User: The target is a DUF2846 domain-containing protein from Alteromonadales.

Target sequence: MKQVWLLLSILILSGCATTHSPIPDNYNGPTSTIGSTDKRHSASKADMFFLYKVNGKLIDNSLGASRSATYGQGFSLTTSHITTAVPSSEPITLTLMGRTVYAAPVQTLSGTVYEITGDLTFTPAPDVRYVVKGTLGADYSAVWVEEIETGKIIKSKIETYENTELGFFEK

Starting minibinder: DSDFLRLLERIADDIERLKRRLMRRRGEERAGEAIEELFRLIEELYEAYDRDPEEAYRISERMERLIRRLLREYQ

Backbone model:
């Protein structure tokens, strides 16, 4: 009896936040997709670049998917990428994120974590495949959307020359 | 090896509790020495994890004992 509540508590603490579909229930119009990428540093560490929110609402994302895929694997990080369908031919606002990810939570505590986030508003073209890319560092960080087939960067990069390292209490 | 993985999960949970307590103390600098010791143990654990599972388990037990001591000190 109490063991069921303990397991539920663990799931809640690991970020079972409410997520929303970017496609409205009765939407029958054209769509496009937005994927994620990573840059691996080691078996236990990678920088991930992904779509975090659509129109201000949290979605199922590649950070959460990667944490689920890595659960129970110790110091071996398995990145898992979600491709998100979105309405096209009308403006949408994307919240992009780049973040350092470690396999084990204890590594996050002692390790350097960079994070950059920001919003991009554009009108996706029907049936076009997009991807979130970026780079993280102490002196420059950026996250942006590219069209996969052409390599075209959509509008501009979300970027900064300031240090994006999270503090001890923020990671 | 489910016992080891459960110990690692407990350590992660206790670390989050410790972070919240240290934050309430307004980032007290005196905990800095203990945090440095914790960081050393994390590096030792990472280095031992693949090569010596018994050592990795012993290091994890030392980490949990240190964290529990800190939780008592910073209530």
């Amino acid at each position: 009896m109490k063991q069921v509540w303990l397991l539920l508590s663990i799931l809640i603490l690991s970020g079972c936040a409410t997520t929303h579909s970017p496609i409205p229930d009765n939407y029958n119009g054209p769509t496009s997709t937005i994927g994620s990428t990573d840059k691996r540093h080691s078996a236990s560490k990678a920088d991930m670049f992904f779509l975090y929110k659509v129109n201000g609402k949290l979605i199922d994302n590649s950070l959460g998917a990667s944490r689920s895929a890595t659960y129970g694997q110790g110091f071996s990080l398995t990145t898992s990428h979600i491709t998100t369908a979105v309405p096209s031919s009308e403006p949408i606002t994307l919240t992009l994120m780049g973040r350092t990810v470690y396999a084990a939570p204890v590594q996050t505590l002692s390790g350097t974590v960079y994070e950059i986030t920001g919003d991009l508003t554009f009108t996706p073209a029907p049936d076009v495949r997009y991807v979130v890319k970026g780079t993280l560092g102490a002196d420059y960080s950026a996250v942006w959307v590219e069209e996969i087939e052409t390599g075209k960067i959509i509008k501009s990069k979300i970027e900064t020359y300031e240090n994006t390292e999270l503090g001890f209490f923020e990671k | 090896d489910s016992d080891f993985l459960r110990l690692l999960e407990r350590i992660a949970d206790d670390i989050e509790r410790l972070k919240r307590r240290l934050m309430r103390r307004r980032g007290e600098e005196r905990a800095g020495e203990a945090i440095e010791e914790l960081f050393r143990l994390i590096e030792e654990l990472y280095e031992a994890y693949d090569r010596d599972p018994e050592e990795a388990y012993r290091i994890s037990e030392r980490m949990e004992r240190l964290i529990r001591r800190l939780l008592r000190e910073y209530q």

Expert: All structures and binding effects discussed here are computed rather than measured, and may be mistaken.

User: What do D1S and M23H do in the first trial?

Expert: Computed binding stays about level, so the starting design remains the incumbent. Binder position 1 makes no lasting target contact either way. On helix 1, His23 lies against the target's Phe169 as Met23 does, and binder Glu28 also reaches that ring. Histidine seems an adequate neighbour for this aromatic side chain.

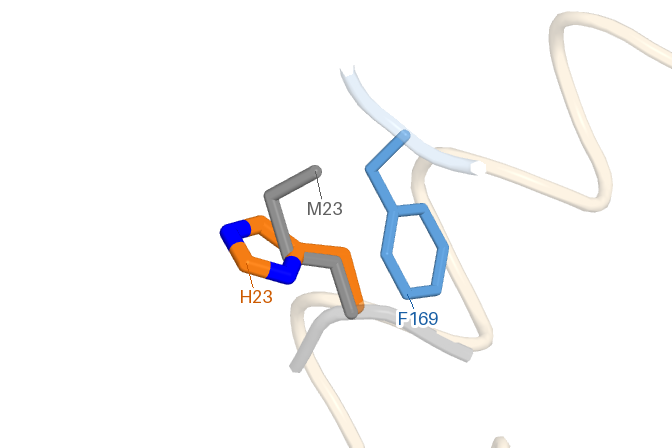
M23H beside target Phe169, with the old side chain gray, the new one orange and target residues blue. These views use one predicted model apiece and draw its polar contacts as dashes; some don't hold up in repeat predictions, and the text doesn't count them.

User: What about D13A with Y46E?

Expert: The design ranks better and becomes the incumbent. Binder position 13 stays out of the interface. On helix 2, Tyr46 rests against target Phe75, while Glu46 keeps that contact and adds a hydrogen bond to target Gln107. Pairing a carboxylate with that amide is a plausible source of the gain, though D13A could contribute indirectly.

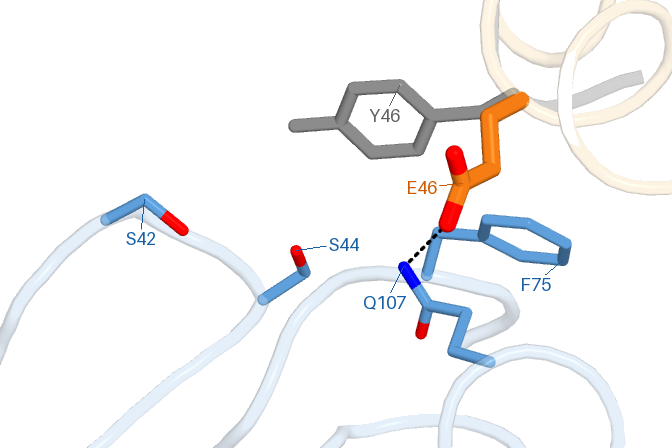
Y46E with target Ser42, Ser44, Phe75 and Gln107.

User: How do L5A and K19E fare?

Expert: Computed binding drops sharply, and both are discarded. In the incumbent, Leu5 touches target Gly72, while Lys19 lies along target Leu109 and Phe168 and hydrogen-bonds to the backbone of Lys171. The variant cannot be placed reliably, so its contacts are unknown. Glutamate is shorter than lysine, opposite in charge and unable to donate that bond, which makes K19E the likelier cause.

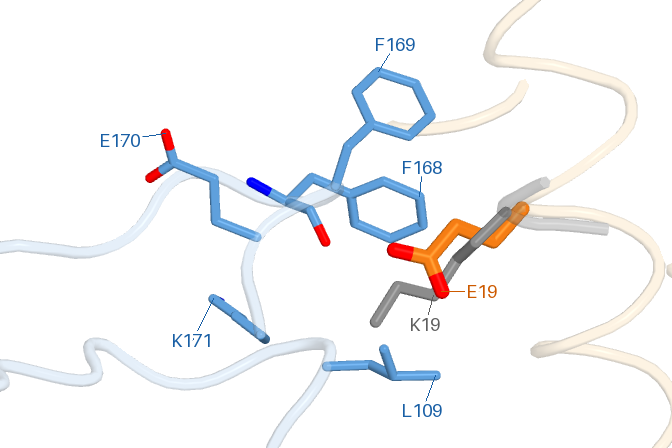
K19E with target Leu109, Phe168, Phe169, Glu170 and Lys171.

User: And L45A together with E61Q?

Expert: This pair ranks worse, leaving the incumbent in place. Binder Ala45 still meets target Phe75, with less side chain to offer than leucine, and position 61 on helix 3 stays clear of the target. Binder Leu8 gains contact with Phe75, but Leu38 and Met63 lose target Leu109 and Val106, respectively. Looser packing may explain the decline, though neither substitution is isolated.

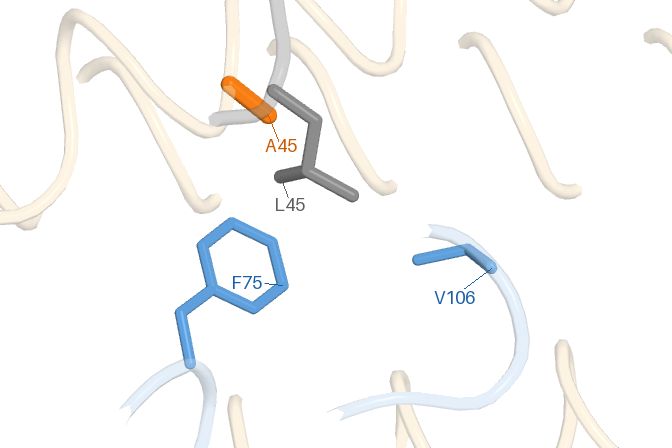
L45A with target Phe75 and Val106.

User: What happens with L22V and I42F?

Expert: Computed binding goes down a long way, so neither is kept. Binder Val22 retains leucine's contact with target Phe169. Ile42 nestles among target Val106, Leu109 and Ser110, whereas Phe42 reaches only Ser110. Binder Lys19 and Leu38 also lose Leu109, despite some new contacts elsewhere. A rigid ring may fit this helical patch poorly, although the shorter valine could share the blame.

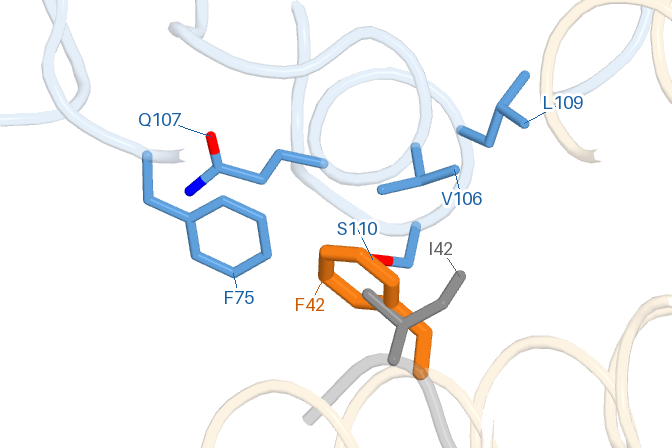
I42F with target Phe75, Val106, Gln107, Leu109 and Ser110.

User: Where does F39Q with D50K rank?

Expert: Better than the incumbent, which it replaces. On helix 2, Phe39 makes nonpolar contact with target Leu109, Ser110 and Phe168. Gln39 stays against Ser110 and hydrogen-bonds to the backbone of Leu109, while binder Ile35 picks up target Phe169. Satisfying a backbone group may outweigh the loss of the ring and of some packing elsewhere. Binder position 50 has no persistent contact, but its charge reversal could also matter.

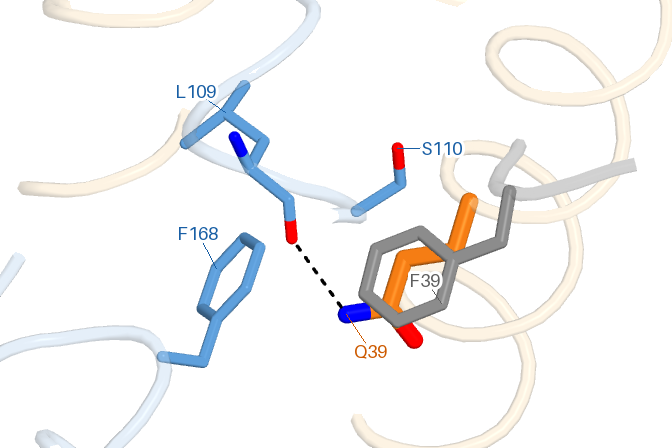
F39Q with target Leu109, Ser110 and Phe168.

User: What comes of K19R and E46S?

Expert: The variant ranks far worse and is set aside. The binder sits differently, with neither Arg19 nor Ser46 holding on to the target. Lost are Lys19's contacts with target Leu109, Phe168, Phe169 and the Lys171 backbone, along with Glu46's contacts with Phe75 and Gln107. Arginine keeps the charge but has a bulkier tip, and serine may be too short to reach Gln107. Either could upset the arrangement.

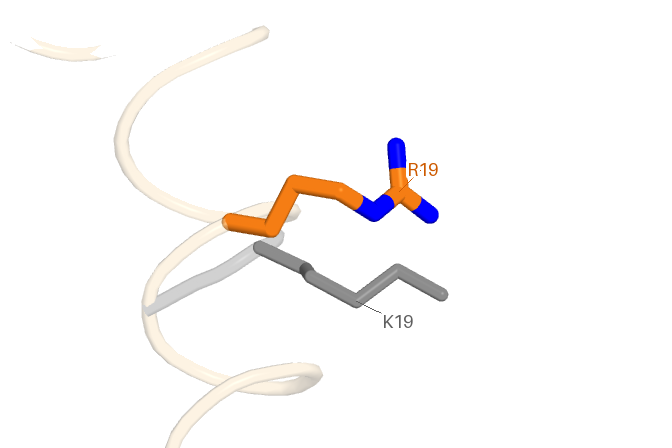
K19R, with the old binder overlaid on the new pose and no target residue near enough to draw.

User: How about L5A paired with E43R?

Expert: Computed binding goes up, and both join the incumbent. Leu5 only grazes target Gly72 and Gly74, whereas Ala5 settles against Gly72. Binder Leu8 gains Gly74 and Ile15 gains target Val106, though Glu9 loses its hydrogen bond to target Tyr71. A small side chain may let helix 1 approach this glycine-rich loop more closely. Binder position 43 just brushes target Ser110 in both forms, so contacts say little about its role. Alanine's acceptance here adds to the suspicion on K19E in trial 3.

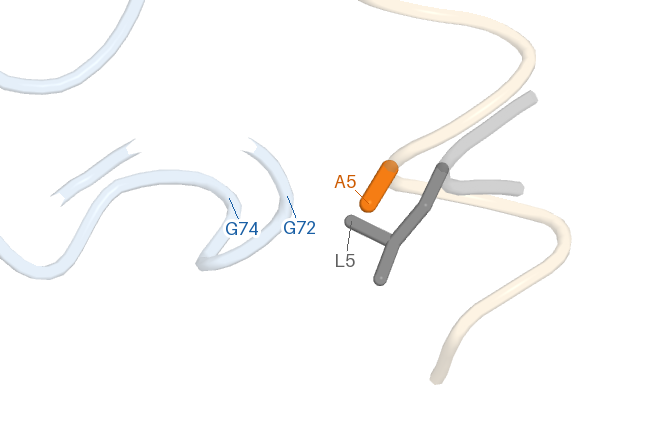
L5A with target Gly72 and Gly74.

User: What is the effect of A5M and Y49V?

Expert: Computed binding goes down, and the incumbent stands. Binder Met5 touches target Gln73 and Gly74 instead of Gly72, and Leu8 loses Gly74, although Glu9 regains its bond to Tyr71. On helix 2, Val49 still meets target Phe75 but lacks tyrosine's broad ring. Either extra bulk by the loop or less surface against Phe75 could be responsible.

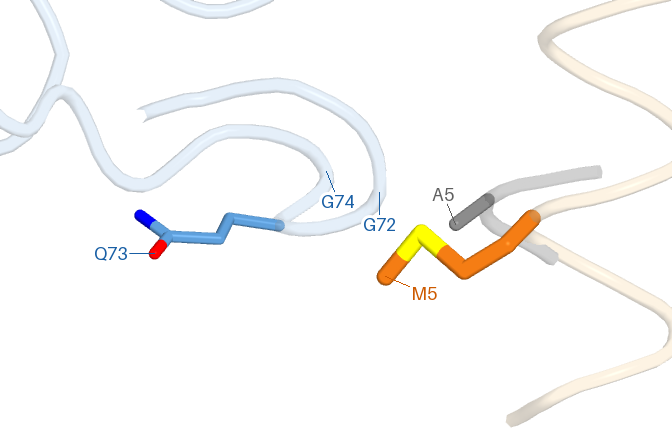
A5M with target Gly72, Gln73 and Gly74.

User: And if L8H is combined with L22Q?

Expert: That ranks far worse, and both are dropped. In the incumbent these helix 1 leucines cover separate patches, Leu8 against target Gly74 and Phe75, and Leu22 against target Phe169. No dependable arrangement emerges for the variant. Making both positions polar probably weakens hydrophobic packing toward each end of the helix.

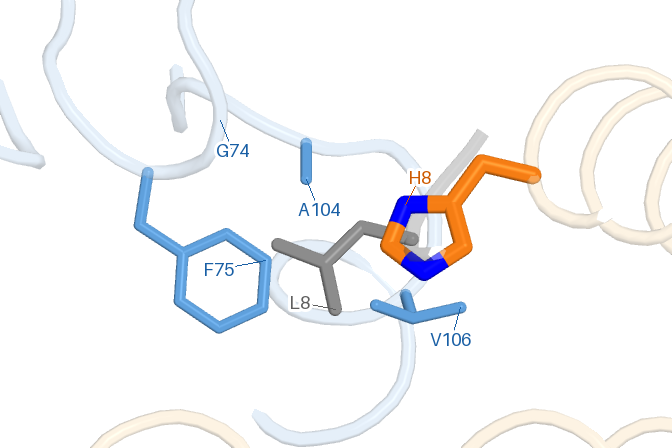
L8H with target Gly74, Phe75, Ala104 and Val106.

User: What do D1S, I15A and L45A do together?

Expert: They rank better, giving a new incumbent. Binder Ser1 remains off the interface. Ala15 only skims target Val106 and Leu109, which isoleucine contacts firmly, and Ala45 keeps target Phe75. Binder Lys19 and Ile42 lose Leu109, but Phe4 gains target Gly74, Glu9 bonds to Tyr71 again, and Tyr49 bonds to the Gln73 backbone. Smaller side chains may let the binder settle toward that loop. Since L45A also appears in the worse-ranked trial 4, its value may depend on its surroundings.

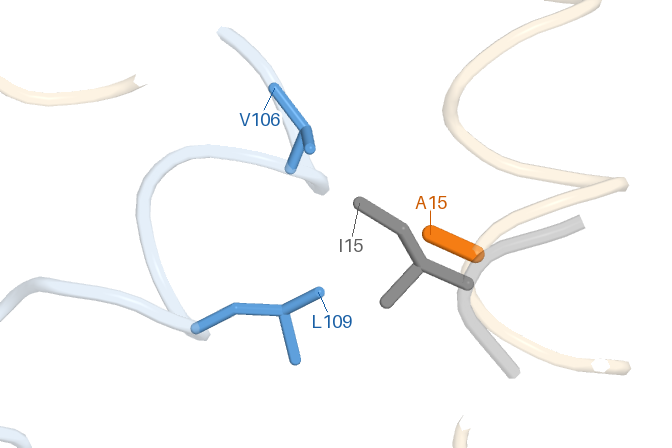
I15A with target Val106 and Leu109.

User: How does a trial of L8N, K19V and I42W turn out?

Expert: Computed binding falls steeply, and none is retained. The binder adopts another pose. Its residue 8 moves from target Gly74 and Phe75 to Phe168, while residue 19 leaves Phe168, Phe169 and the Lys171 backbone for Phe75 and Val106. Binder Trp42 meets Pro105 and Leu109 in place of Val106 and Ser110. Lost hydrophobic surface, a lost hydrogen-bond donor and added bulk could each disfavor the earlier fit.

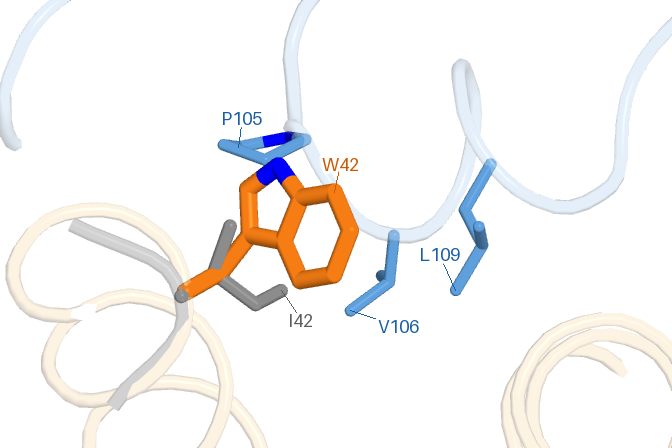
I42W with target Pro105, Val106 and Leu109, the old binder overlaid on the new pose.

User: What about K19Q, R20L and A45R?

Expert: The result ranks far worse, so the incumbent carries on. The prediction finds no trustworthy placement. Binder Arg20 has no regular target contact to lose, but Lys19 engages target Phe168, Phe169 and Lys171, and Ala45 faces Phe75. Glutamine can donate a hydrogen bond yet lacks lysine's reach and charge, while arginine at 45 may crowd Phe75. Their effects cannot be separated.

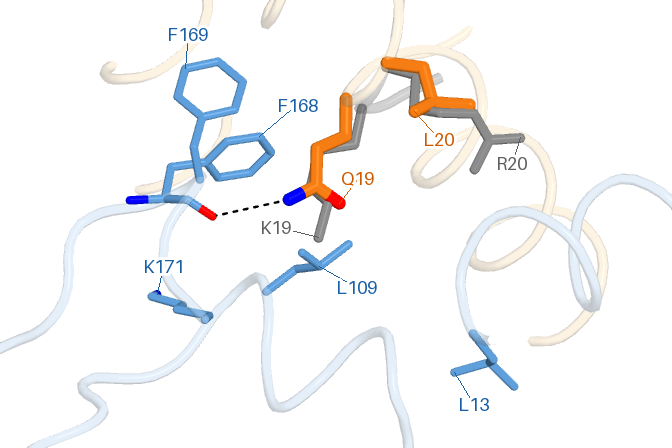
K19Q and R20L with target Leu13, Leu109, Phe168, Phe169 and Lys171.

User: What happens with E9R and M23H?

Expert: The ranking hardly moves, and neither is adopted. Binder Arg9 stays against target Tyr71 without glutamate's hydrogen bond, and His23 again takes over methionine's contact with target Phe169. This suggests that neither the bond nor the negative charge at position 9 is essential.

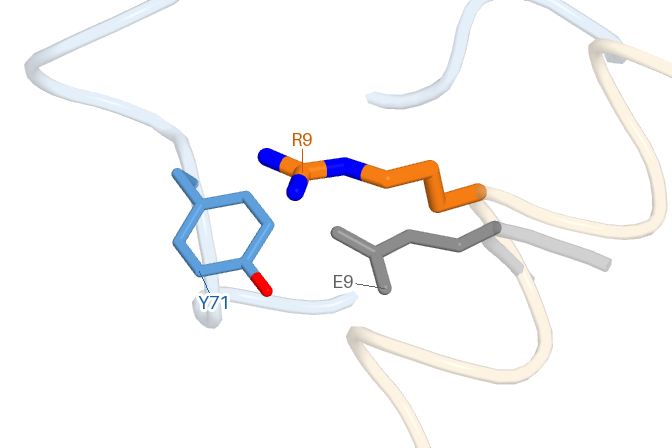
E9R beside target Tyr71.

User: And E9V with L22R?

Expert: Computed binding goes down heavily, and the pair is rejected. Binder Val9 touches target Tyr71 but cannot hydrogen-bond to it. Arg22 still meets target Phe169, yet binder Arg26 loses that ring and Met63 loses target Val106, while Lys19 regains Leu109. Because trial 14 tolerates losing the Tyr71 bond, a charge in place of Leu22 is the stronger suspect, though valine's low helix propensity may also count.

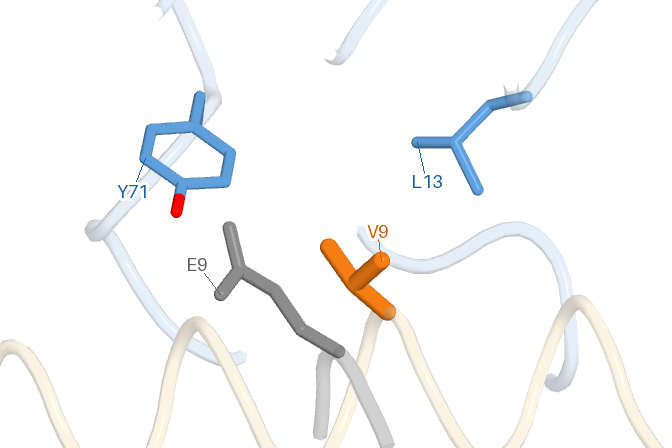
E9V with target Leu13 and Tyr71.

User: How do A12Q and M23H compare with the incumbent?

Expert: They rank about the same and are not carried forward. On helix 1, Gln12 keeps alanine's contact with target Pro105 and adds a hydrogen bond to the Val106 backbone. His23 stays on target Phe169. Binder Ile42 loses Val106, which may offset the new bond.

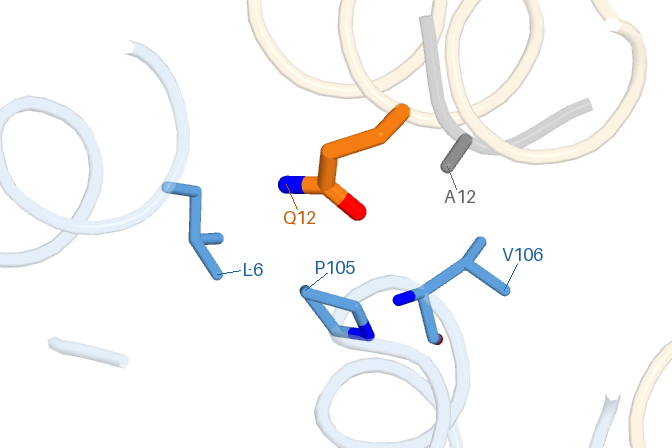
A12Q with target Leu6, Pro105 and Val106.

User: What if E9R accompanies A12Q?

Expert: Computed binding is essentially unchanged, as is the incumbent. This time binder Arg9 both touches and hydrogen-bonds to target Tyr71, as glutamate does. Gln12 again meets target Pro105 and bonds to the Val106 backbone, while binder Tyr49 loses a bond to target Ser76. An added hydrogen bond evidently need not improve the prediction.

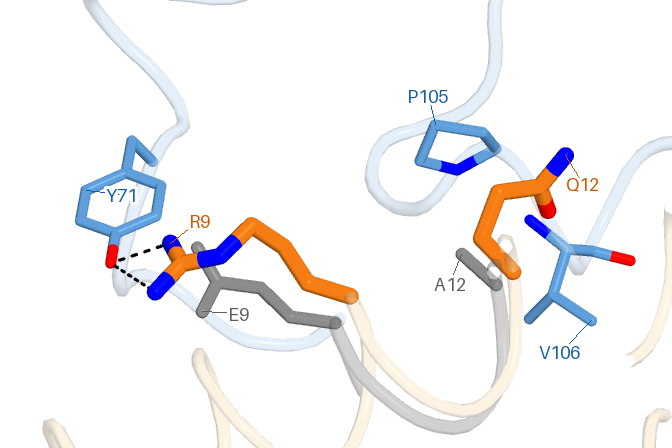
E9R and A12Q with target Tyr71, Pro105 and Val106.

User: What do E9L and I42Y give?

Expert: A far worse ranking, and both are left out. The variant has no reliable modelled position on the target. Leucine cannot form binder Glu9's bond to target Tyr71, and tyrosine puts a large ring where Ile42 fits against target Val106 and Ser110. Phenylalanine and tryptophan at 42 also accompany large declines, which points to a shape mismatch, although each comes with other substitutions.

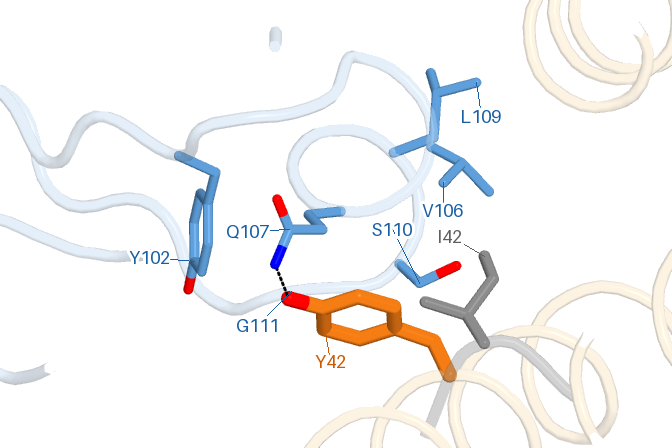
I42Y with target Tyr102, Val106, Gln107, Leu109, Ser110 and Gly111.

User: Which design is best overall?

Expert: The incumbent from trial 11, which ranks far better than the start and has a confidently predicted interface. It carries D1S, L5A, D13A, I15A, F39Q, E43R, L45A, Y46E and D50K.

Final sequence: SSDFARLLERIAADAERLKRRLMRRRGEERAGEAIEELQRLIREAEEAYKRDPEEAYRISERMERLIRRLLREYQ

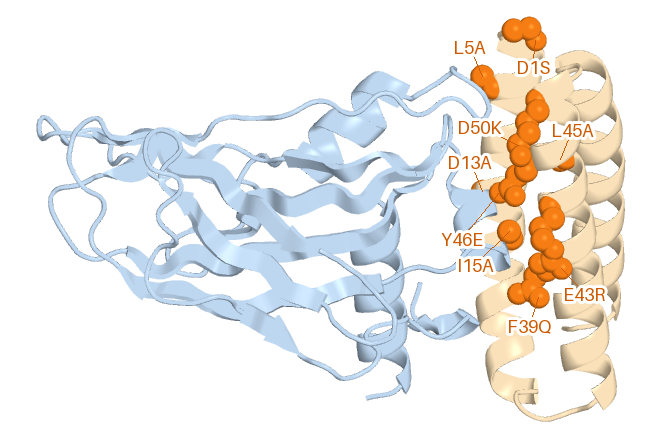
The final complex, with the target pale blue, the binder pale orange and side chains that differ from the start as orange spheres.

User: What does this target want from a binder?

Expert: The predictions favor nonpolar packing across three target patches, supported by well-placed hydrogen bonds. At target Phe168 and Phe169, they favor binder Leu22 and Lys19, whose long chain lies against the rings and whose amine can bond to the Lys171 backbone. Binder Met23, Arg26 and Ile35 complete that patch.

Along the target helix from Pro105 to Ser110, they favor a medium-sized aliphatic residue, Ile42, flanked by polar partners: Gln39 for the Leu109 backbone and Glu46 for Gln107. At the target loop from Tyr71 to Ser76, they favor hydrophobic Leu8 and aromatic Phe4 and Tyr49, with Tyr49 also supplying hydrogen bonds. Alanine suits binder positions 5, 15 and 45 in this combination, while Arg9, Gln12 and His23 are tolerated without clear gain.

The predictions argue against aromatic rings at binder position 42, polar residues at 8, and replacing Lys19 or Leu22, even conservatively. Every trial changes several residues, so these preferences are inferred from recurring patterns and remain unproven for any single substitution.